Designing an antibody Fv against a histidine kinase

The target is a histidine kinase from Actinomycetes, possibly a single domain of it: MEPAPGLERLAELVDRFAGGDVEITLRREGEPDGVSPVVGLAVYRIVQEALTNVVKHSGARHAAVSVVRRDGRLTVEVVDDGPSATPPASGGFGPAGMRERAAAAGGRIDYGPLPGGGYRVRAELPARGDNGGERP

The starting Fv, with VH and VL each numbered sequentially: VH: EVQLQQSGAELVRAGSSVKMSCKASGYTFTYHYLNWVKQRPGQGLEWIGYIFPRDGVTKYNEKFKGKTTLTVDKSSSTAYMQLRSLTSEDSAVYFCARYTLLDVTLVMDYWGQGTTLTVSS VL: DIQMTQTTSSLSASLGDRVTISCRASQDIFNSLNWYQQKPDGTVKLLIYYASKLHSGVPSRFSGSGSGTDYSLTISNLEQEDIATYFCQQGYRSSLTFGGGTKLEIK

Structure prediction before any mutation:
């Protein structure tokens, strides 16, 4: 079997969703070095589930993916502008599955409808403390 | 260029209703929320609610439920806000603003010029 | 609802000064914080989004900072056109809420 996907495969993942009715952007900041395989996989799967919900359920025209590494932490956000706030059925791993994946990687996740419209998934995960010897 | 042209100033009697408009141009009207914001003289900004023109989906600040109805006419790219049972507390400037996704943040990136409402007794 | 507090309602400064306007949220808003400028004629424009990102066309003398519950807007090299009222706004939870505004005057 191929190795589990990580941060290096995010652009390919986003591109797979980009051919439809939703315009999707990806922004990455910070060095990818020293992100553990567990964290990399968690990010990949959280983004995959969030984008699946955008494309299949949200009614959005635009979505954005942001992955920022700062101070030994990795912040991942997926935001769409869709009017739908209903969580999907658990046929994918859904909101509970995203929470479990974030927790298994030592992180936390917040998700829900935004007050002015749209939906946000935000996860914070440790990158395992490899920022020039800094420790969280 | 994105423009939101709001209807002109209104002077109305207490107890009546008023309907004001916000005509959009320079973008695809059905792709972005429109928000409405109230500003009383010398006071801050207060969010009223939004409408998503494609579907007519609305959300209201709880304070304005029952006072306000938001609608759109997609064919003219125009949003409307109706205020009912007017009192002197409804005297304010009312803004419409386009609400759009910039990066991972939804923002009011373009604002109309505002409509001044004066409620007389 | 999340309360947004700008404790300074009015601020006077001289041309060329560096000015900082503060905004505090009643809970963590995870950088879901925007800044708007309202000119004396009533015109409102977006300045800063996501706490620190500069909107297109906004002069680089404007900057935003902060995290958690405490956020700031800084204007370096204050110019006459910066006479305005500045509002912070959160978009994290419940409803959209604004700070009370800080009116900036040039003395």
């Amino acid at each position: 079997m191929e190795p589990a996907p990580g941060l290096e495969r995010l652009a390919e993942l986003v591109d797979r969703f980009a051919g439809g009715d939703v315009e999707i952007t990806l922004r990455r900041e910070g060095e990818p070095d020293g992100v553990s395989p567990v964290v990399g996989l968690a990010v990949y799967r959280i983004v995959q589930e969030a984008l699946t919900n955008v494309v299949k359920h949200s009614g959005a025209r635009h979505a954005a993916v942001s992955v920022v590494r700062r101070d030994g932490r990795l912040t991942v956000e997926v935001v769409d502008d869709g009017p739908s706030a209903t969580p999907p059925a658990s046929g994918g791993f859904g909101p509970a599955g995203m929470r479990e994946r974030a927790a298994a990687a030592g992180g936390r996740i917040d998700y829900g409808p935004l007050p002015g419209g749209g939906y946000r998934v935000r996860a914070e995960l440790p990158a395992r403390g490899d920022n020039g010897g800094e420790r969280p | 260029e994105v423009q939101l042209q709001q209807s002109g100033a209104e002077l109305v009697r207490a107890g009546s209703s008023v309907k004001m408009s916000c005509k959009a141009s320079g973008y695809t009207f059905t792709y972005h929320y429109l928000n409405w914001v109230k500003q009383r003289p010398g006071q801050g900004l207060e969010w009223i609610g939004y409408i998503f023109p494609r579907d007519g989906v609305t959300k209201y600040n709880e304070k304005f439920k029952g006072k306000t109805t938001l609608t759109v006419d997609k064919s003219s790219s125009t949003a409307y806000m109706q205020l009912r049972s007017l009192t002197s507390e409804d005297s304010a400037v009312y803004f419409c603003a386009r609400y759009t996704l910039l990066d991972v943040t939804l923002v009011m990136d373009y604002w109309g010029q505002g409509t001044t409402l004066t409620v007389s007794s | 609802d999340i309360q947004m507090t700008q404790t300074t309602s009015s601020l006077s400064a001289s041309l060329g000064d560096r000015v900082t306007i503060s905004c505090r949220a009643s809970q963590d808003i995870f950088n879901s914080l925007n800044w708007y400028q309202q000119k004396p004629d009533g015109t409102v424009k977006l300045l800063i989004y996501y706490a620190s990102k500069l909107h297109s066309g906004v002069p680089s003398r404007f900057s935003g900072s902060g995290s958690g519950t405490d956020y700031s807007l800084t204007i370096s090299n204050l110019e006459q056109e910066d006479i305005a009222t500045y509002f912070c706004q959160q978009g994290y939870r419940s409803s959209l809420t604004f700070g009370g505004g800080t009116k900036l005057e040039i003395k």

All structures and binding outcomes here come from computation, not from experiment.

Problem. The first design puts tryptophan in place of VH Tyr33, methionine in place of VH Tyr99 and arginine in place of VL Ser95. Tyr33 hydrogen-bonds to the target backbone at Asp81, Gly82 and Gly118 and lies against Asp81 and Gly117. Tyr99 rests on target Gly116, and Ser95 grazes target Pro115. How does this compare with the starting Fv, our reference?

Solution. Predicted binding is greatly reduced. The Fv has no reliable placement on the target, so there are no new contacts to read. Tryptophan or arginine may crowd the target's glycine-rich surface, but the mutations cannot be judged separately.

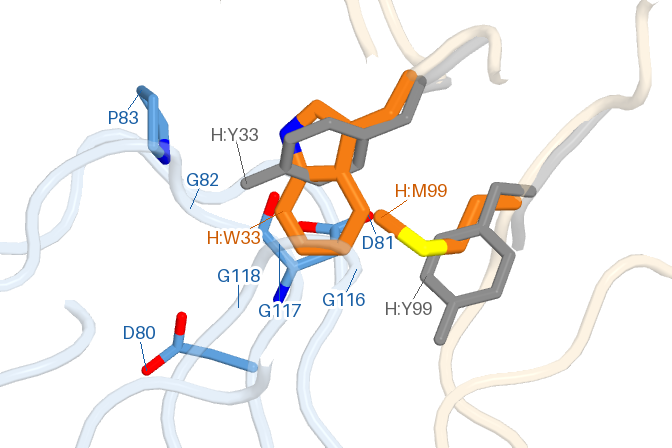
Tryptophan at VH 33 and methionine at VH 99 near target Asp81, Gly82 and Gly116, with old side chains gray, new ones orange and target residues blue. These views use one predicted model apiece and draw its polar contacts as dashes; the text follows the consensus of the predictions, so the two can differ.

Problem. VL Arg93, in CDR-L3, forms a salt bridge with target Asp110. What happens with serine in place of Arg93?

Solution. The modelled interaction gets much weaker. Serine is polar but short and uncharged, so the likely cost is the lost charge pairing with the aspartate.

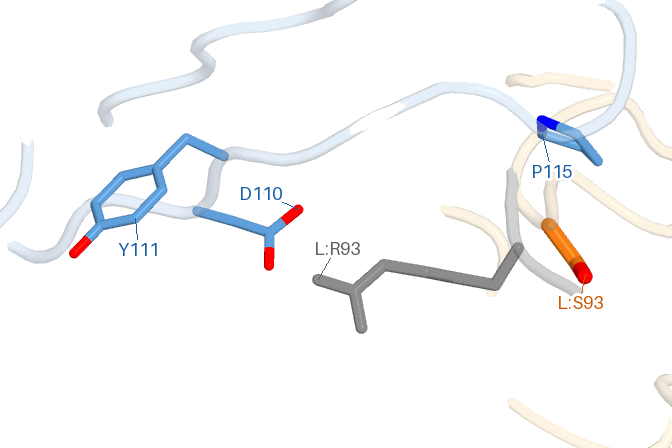
Serine in place of VL Arg93, with target Asp110, Tyr111 and Pro115.

Problem. In the same loop, VL Leu96 sits against target Pro115 and Gly116. Does valine in place of Leu96 help or hurt?

Solution. Predicted affinity falls sharply. Valine is also hydrophobic, but it is a carbon shorter and branches nearer the backbone. It probably cannot reach this turn of the target, where glycine offers no side chain to close the gap.

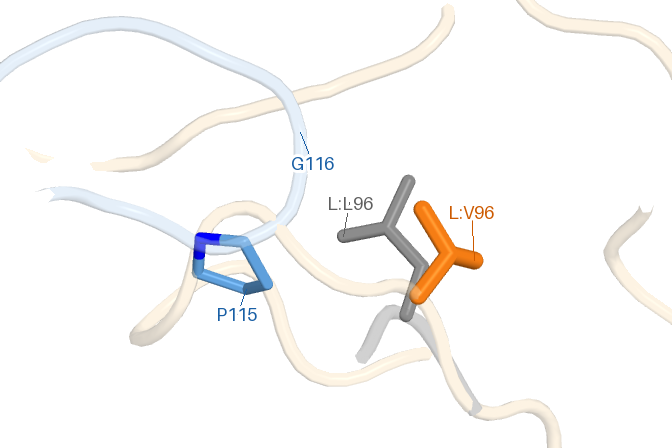
Valine in place of VL Leu96, with target Pro115 and Gly116.

Problem. Now take isoleucine in place of VL Arg93, the salt-bridge partner of target Asp110. How does a larger, nonpolar substitute fare?

Solution. It is predicted to impair binding severely. Isoleucine has more bulk than serine but nothing to offer a carboxylate, which again points to the missing salt bridge.

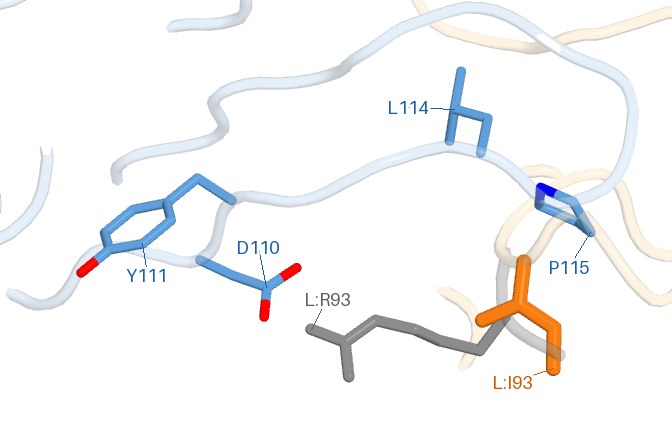
Isoleucine in place of VL Arg93, with target Asp110, Tyr111, Leu114 and Pro115.

Problem. This design has leucine in place of VH Phe52, valine in place of VH Leu101 and glutamate in place of VH Leu106. On the target, Phe52 touches Pro83, Leu101 covers His62, Ala63 and Val79, and Leu106 meets Leu114. What is the combined effect?

Solution. Predicted binding is much reduced, and the complex can no longer be modelled with confidence. Valine may leave a gap, and glutamate brings a charge to a hydrophobic contact, though this design alone cannot assign the loss.

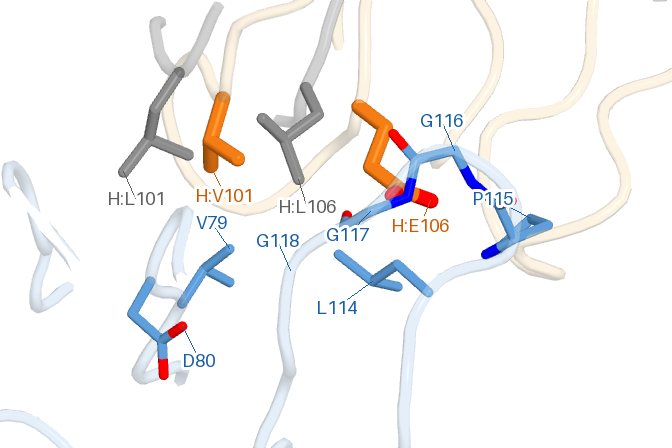
Valine at VH 101 and glutamate at VH 106, with target Val79, Asp80 and Leu114.

Problem. Leucine is more flexible near the backbone than isoleucine. What does leucine in place of VL Arg93 do opposite target Asp110?

Solution. Once more, predicted affinity drops steeply. Serine, isoleucine and leucine differ in shape, yet all give up the positive charge and the long reach. Those seem to be what this position needs.

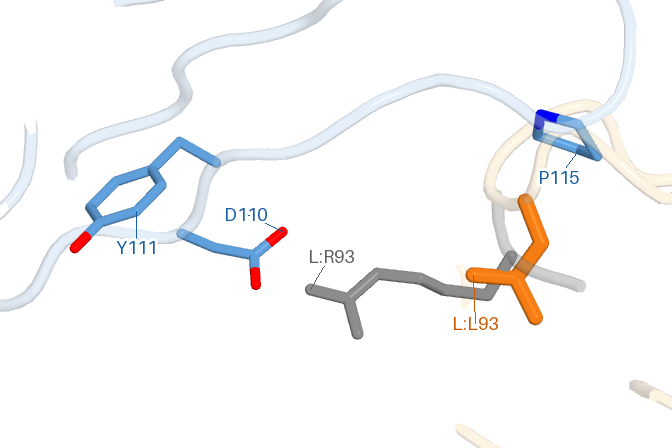
Leucine in place of VL Arg93, with target Asp110, Tyr111 and Pro115.

Problem. VH Leu101, in CDR-H3, lies on target strand residues His62, Ala63 and Val79. What should we expect from phenylalanine in place of Leu101?

Solution. The modelled interaction becomes far weaker. The side chain is still hydrophobic, so shape is the likelier problem: a broad, rigid ring may not fit where leucine does.

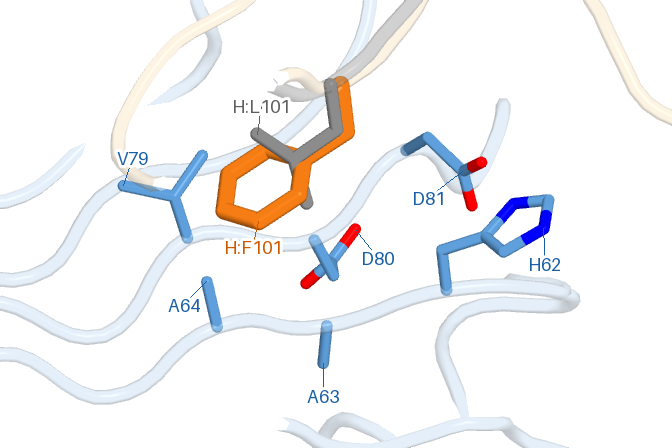
Phenylalanine in place of VH Leu101, with target His62, Ala63 and Val79.

Problem. VL Ser95 makes only slight contact with target Pro115. What follows from phenylalanine in place of Ser95?

Solution. Predicted binding is greatly reduced, with no dependable pose. The serine's faint contact does not explain so large an effect. Perhaps the ring lacks room, or disturbs the loop that presents VL Arg93 and Leu96.

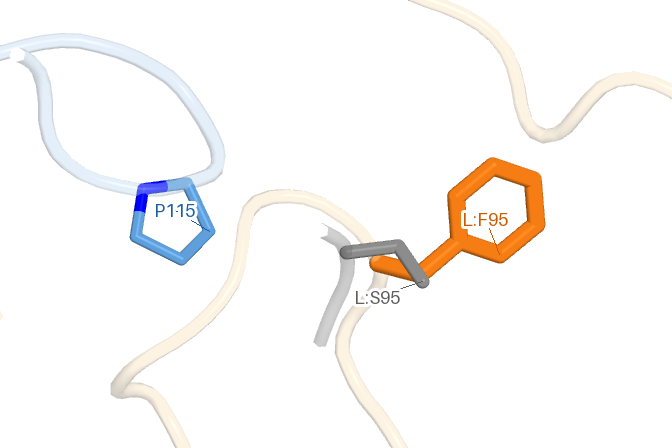
Phenylalanine in place of VL Ser95, with target Pro115.

Problem. Consider isoleucine in place of VH Phe52, serine in place of VH Tyr99 and serine in place of VL Leu96. The old residues touch target Pro83, Gly116 and the Pro115–Gly116 turn, respectively. How does the design do?

Solution. Together these mutations are predicted to impair binding badly. Both serines withdraw bulk from around target Gly116. Shortening VL Leu96 has already proved costly alone, so it is a plausible contributor, but no mutation is isolated here.

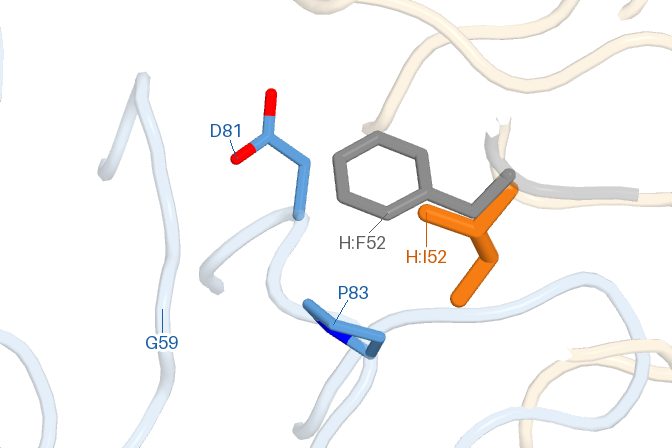
Isoleucine in place of VH Phe52, with target Gly59, Asp81 and Pro83.

Problem. VH Arg54, in CDR-H2, hydrogen-bonds to the backbone of target Gly59. What comes of lysine in place of Arg54, which keeps the charge?

Solution. Predicted affinity falls a long way, so charge alone is not enough. Lysine is shorter and lacks arginine's flat fan of hydrogen-bond donors, which may matter in this version of the loop.

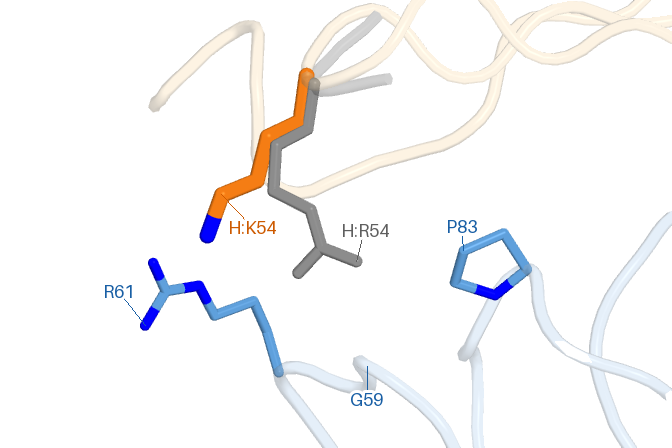
Lysine in place of VH Arg54, with target Gly59, Arg61 and Pro83.

Problem. Glutamate in place of VH Arg54 reverses the charge beside target Gly59, with target Arg61 nearby. Which way does the prediction move?

Solution. The modelled interaction is again much weaker. Glutamate cannot donate a hydrogen bond to a backbone carbonyl, and any attraction to Arg61 apparently fails to compensate. The starting Fv remains the reference.

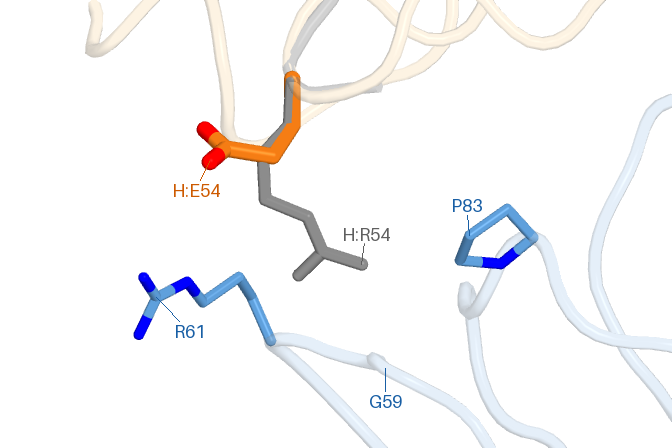
Glutamate in place of VH Arg54, with target Gly59, Arg61 and Pro83.

Problem. VL Ser32, in CDR-L1, hydrogen-bonds to target Arg120. What is the result of leucine in place of Ser32?

Solution. Predicted binding is improved, and this design becomes the reference. The hydrogen bond goes, and leucine lies against Arg120 instead. Arginine has a long hydrocarbon stem, and covering it is probably worth more than a polar contact that competes with water.

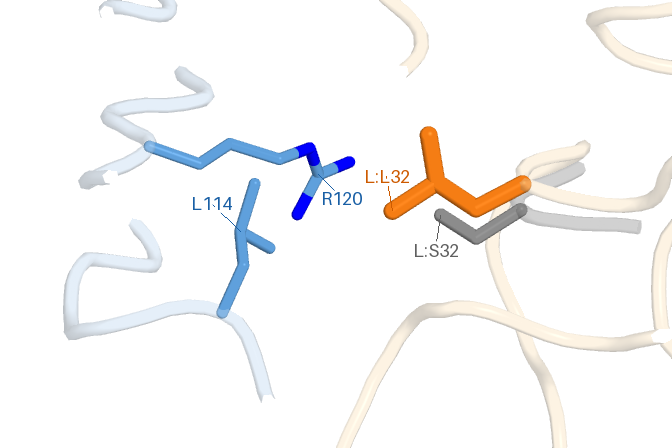
Leucine in place of VL Ser32, with target Leu114 and Arg120.

Problem. In this reference, VL Tyr92 hydrogen-bonds to target Asp110. How does isoleucine in place of Tyr92 compare?

Solution. It is predicted to impair binding greatly. Isoleucine has neither the hydroxyl nor the reach of the ring. Along with the VL Arg93 mutations, this suggests that Asp110 needs its polar partners.

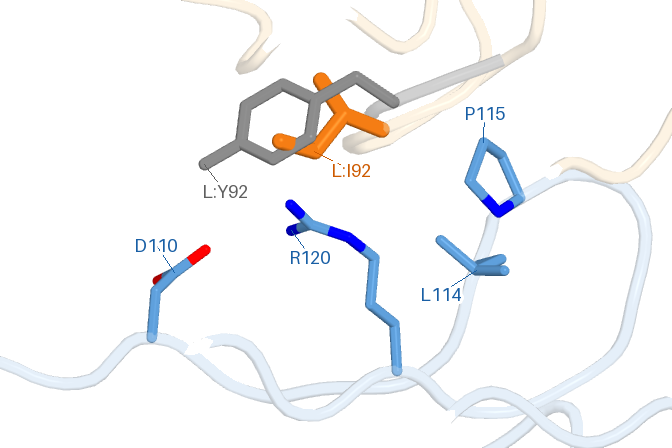
Isoleucine in place of VL Tyr92, with target Asp110, Leu114, Pro115 and Arg120.

Problem. Valine in place of VH Leu101 now appears without companion mutations. What does it do at the patch formed by target His62, Ala63 and Val79?

Solution. Predicted affinity falls heavily. Valine is probably too short to span the patch. Since phenylalanine also fares poorly, the site seems to select for leucine's size and shape.

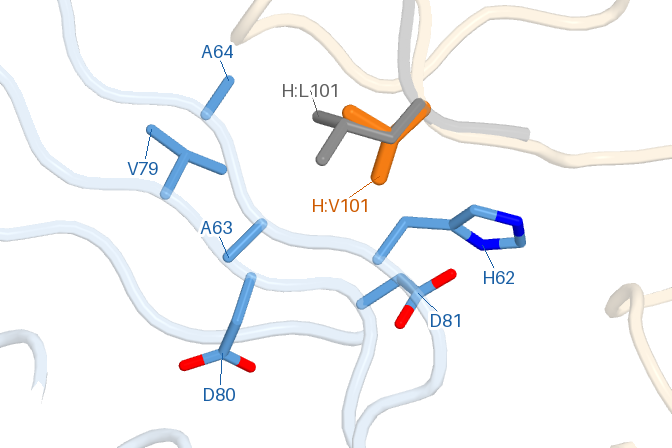
Valine in place of VH Leu101, with target His62, Ala63 and Val79.

Problem. VH Tyr33, in CDR-H1, currently hydrogen-bonds to the backbone of target Asp81 and Gly82 and leans on Asp81 and Gly117. What happens with isoleucine in place of Tyr33?

Solution. The modelled interaction gets stronger, and the mutation joins VL Leu32 in a new reference. Isoleucine only brushes target Asp81, Gly82, Pro83, Gly116 and Gly117. Elsewhere, VH Leu101 gains contact with target Asp80, while VL Phe30 loses its packing on target Arg122 and VL Tyr50 its packing on target Glu77. These contacts do not readily explain the gain, though a smaller side chain may let the Fv settle differently.

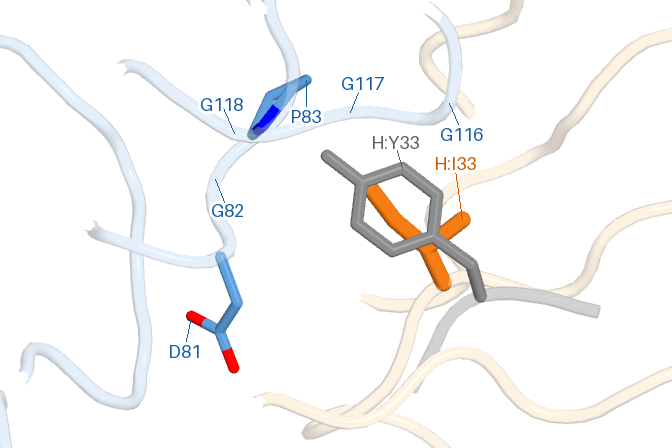
Isoleucine in place of VH Tyr33, with target Asp81, Gly82, Pro83, Gly116 and Gly117.

Problem. Next come alanine in place of VH Tyr50, alanine in place of VH Phe52 and serine in place of VL Phe30. Tyr50 covers target Pro83, Gly116 and Gly117 and hydrogen-bonds to the backbone of target Ser84. Phe52 rests on Pro83, and Phe30 just reaches target Arg120. What does removing these rings do?

Solution. The design is predicted to improve binding and becomes the reference, with all three mutations carried forward. VH Ala50 grazes Gly116, and VH Ala52 still contacts Pro83. VL Ser30 hydrogen-bonds to Arg120 through both its backbone and its side chain. VH Lys59 gains a hydrogen bond to the backbone of target Leu114, while VH Arg54 loses its bond to target Gly59, so that bond is dispensable in this setting. Less crowding and the new polar contacts may both help, but the credit belongs to the set.

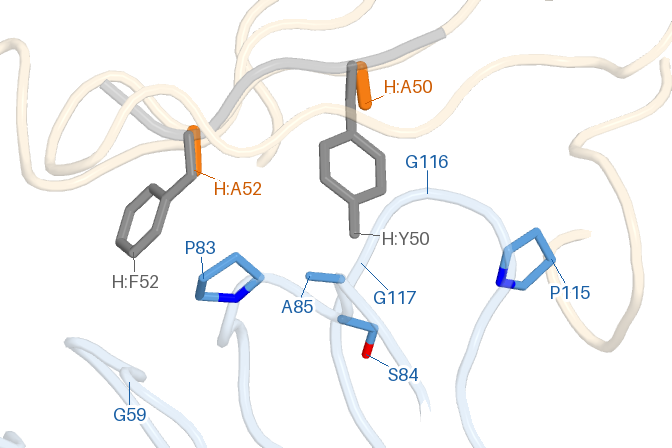
Alanines in place of VH Tyr50 and Phe52, with target Pro83, Ser84, Gly116 and Gly117.

Problem. VH Leu101 now touches target Asp80 as well as His62, Ala63 and Val79. How does arginine in place of Leu101 fare?

Solution. Predicted binding is sharply reduced, and no trustworthy pose emerges. Although an aspartate is close, a long charged side chain probably fits this partly nonpolar patch poorly.

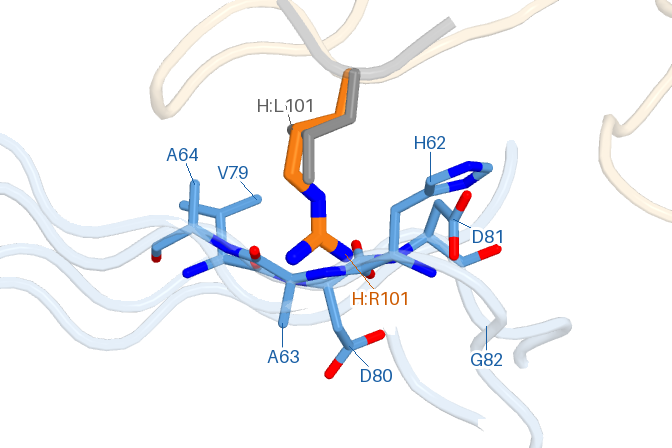
Arginine in place of VH Leu101, with target His62, Ala63, Val79 and Asp80.

The best design therefore carries VH Ile33, Ala50 and Ala52 with VL Ser30 and Leu32. Its interface is modelled with confidence, and its predicted binding is far better than that of the starting Fv.

Its sequence is: VH: EVQLQQSGAELVRAGSSVKMSCKASGYTFTYHILNWVKQRPGQGLEWIGAIAPRDGVTKYNEKFKGKTTLTVDKSSSTAYMQLRSLTSEDSAVYFCARYTLLDVTLVMDYWGQGTTLTVSS VL: DIQMTQTTSSLSASLGDRVTISCRASQDISNLLNWYQQKPDGTVKLLIYYASKLHSGVPSRFSGSGSGTDYSLTISNLEQEDIATYFCQQGYRSSLTFGGGTKLEIK

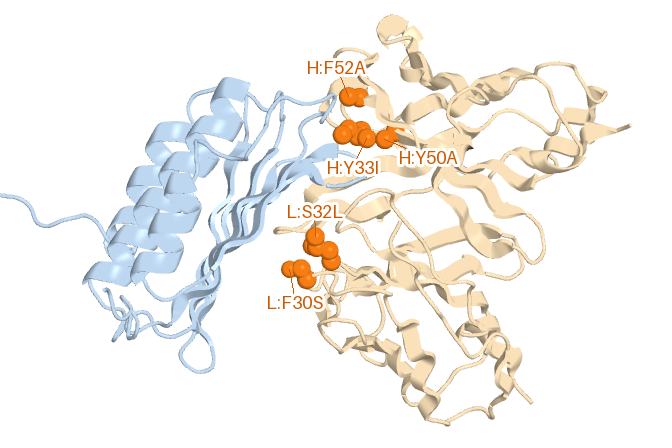
The whole final complex, with the target pale blue, the Fv pale orange and the side chains that differ from the start as orange spheres.

What does this target want from a binder? The predictions favor leucine at VH 101 over target His62, Ala63, Val79 and Asp80, and leucine at VL 96 against target Pro115 and Gly116. At target Asp110 they favor both the charge of VL Arg93 and the hydrogen-bonding ring of VL Tyr92. Target Arg120 suits hydrophobic cover from VL Leu32, with polar contact from VL Ser30 alongside. Near target Asp81 to Pro83 and Gly116 to Gly117, they favor smaller nonpolar residues at VH 33, 50 and 52 over the original aromatics, although the alanines and Ser30 are tested only together.

The final model also has VH Asp103 paired with target Arg27, VH Val104 on target Ala64, Ser66, Glu77 and Val79, and VL Tyr50 hydrogen-bonded to Glu77, none of them probed by mutation. The predictions argue against shrinking, enlarging or charging VH Leu101, shortening VL Leu96, putting a bulky ring at VL 95, or stripping target Asp110 of either partner. They also favor keeping VH Arg54, though it is tested only before the changes around it.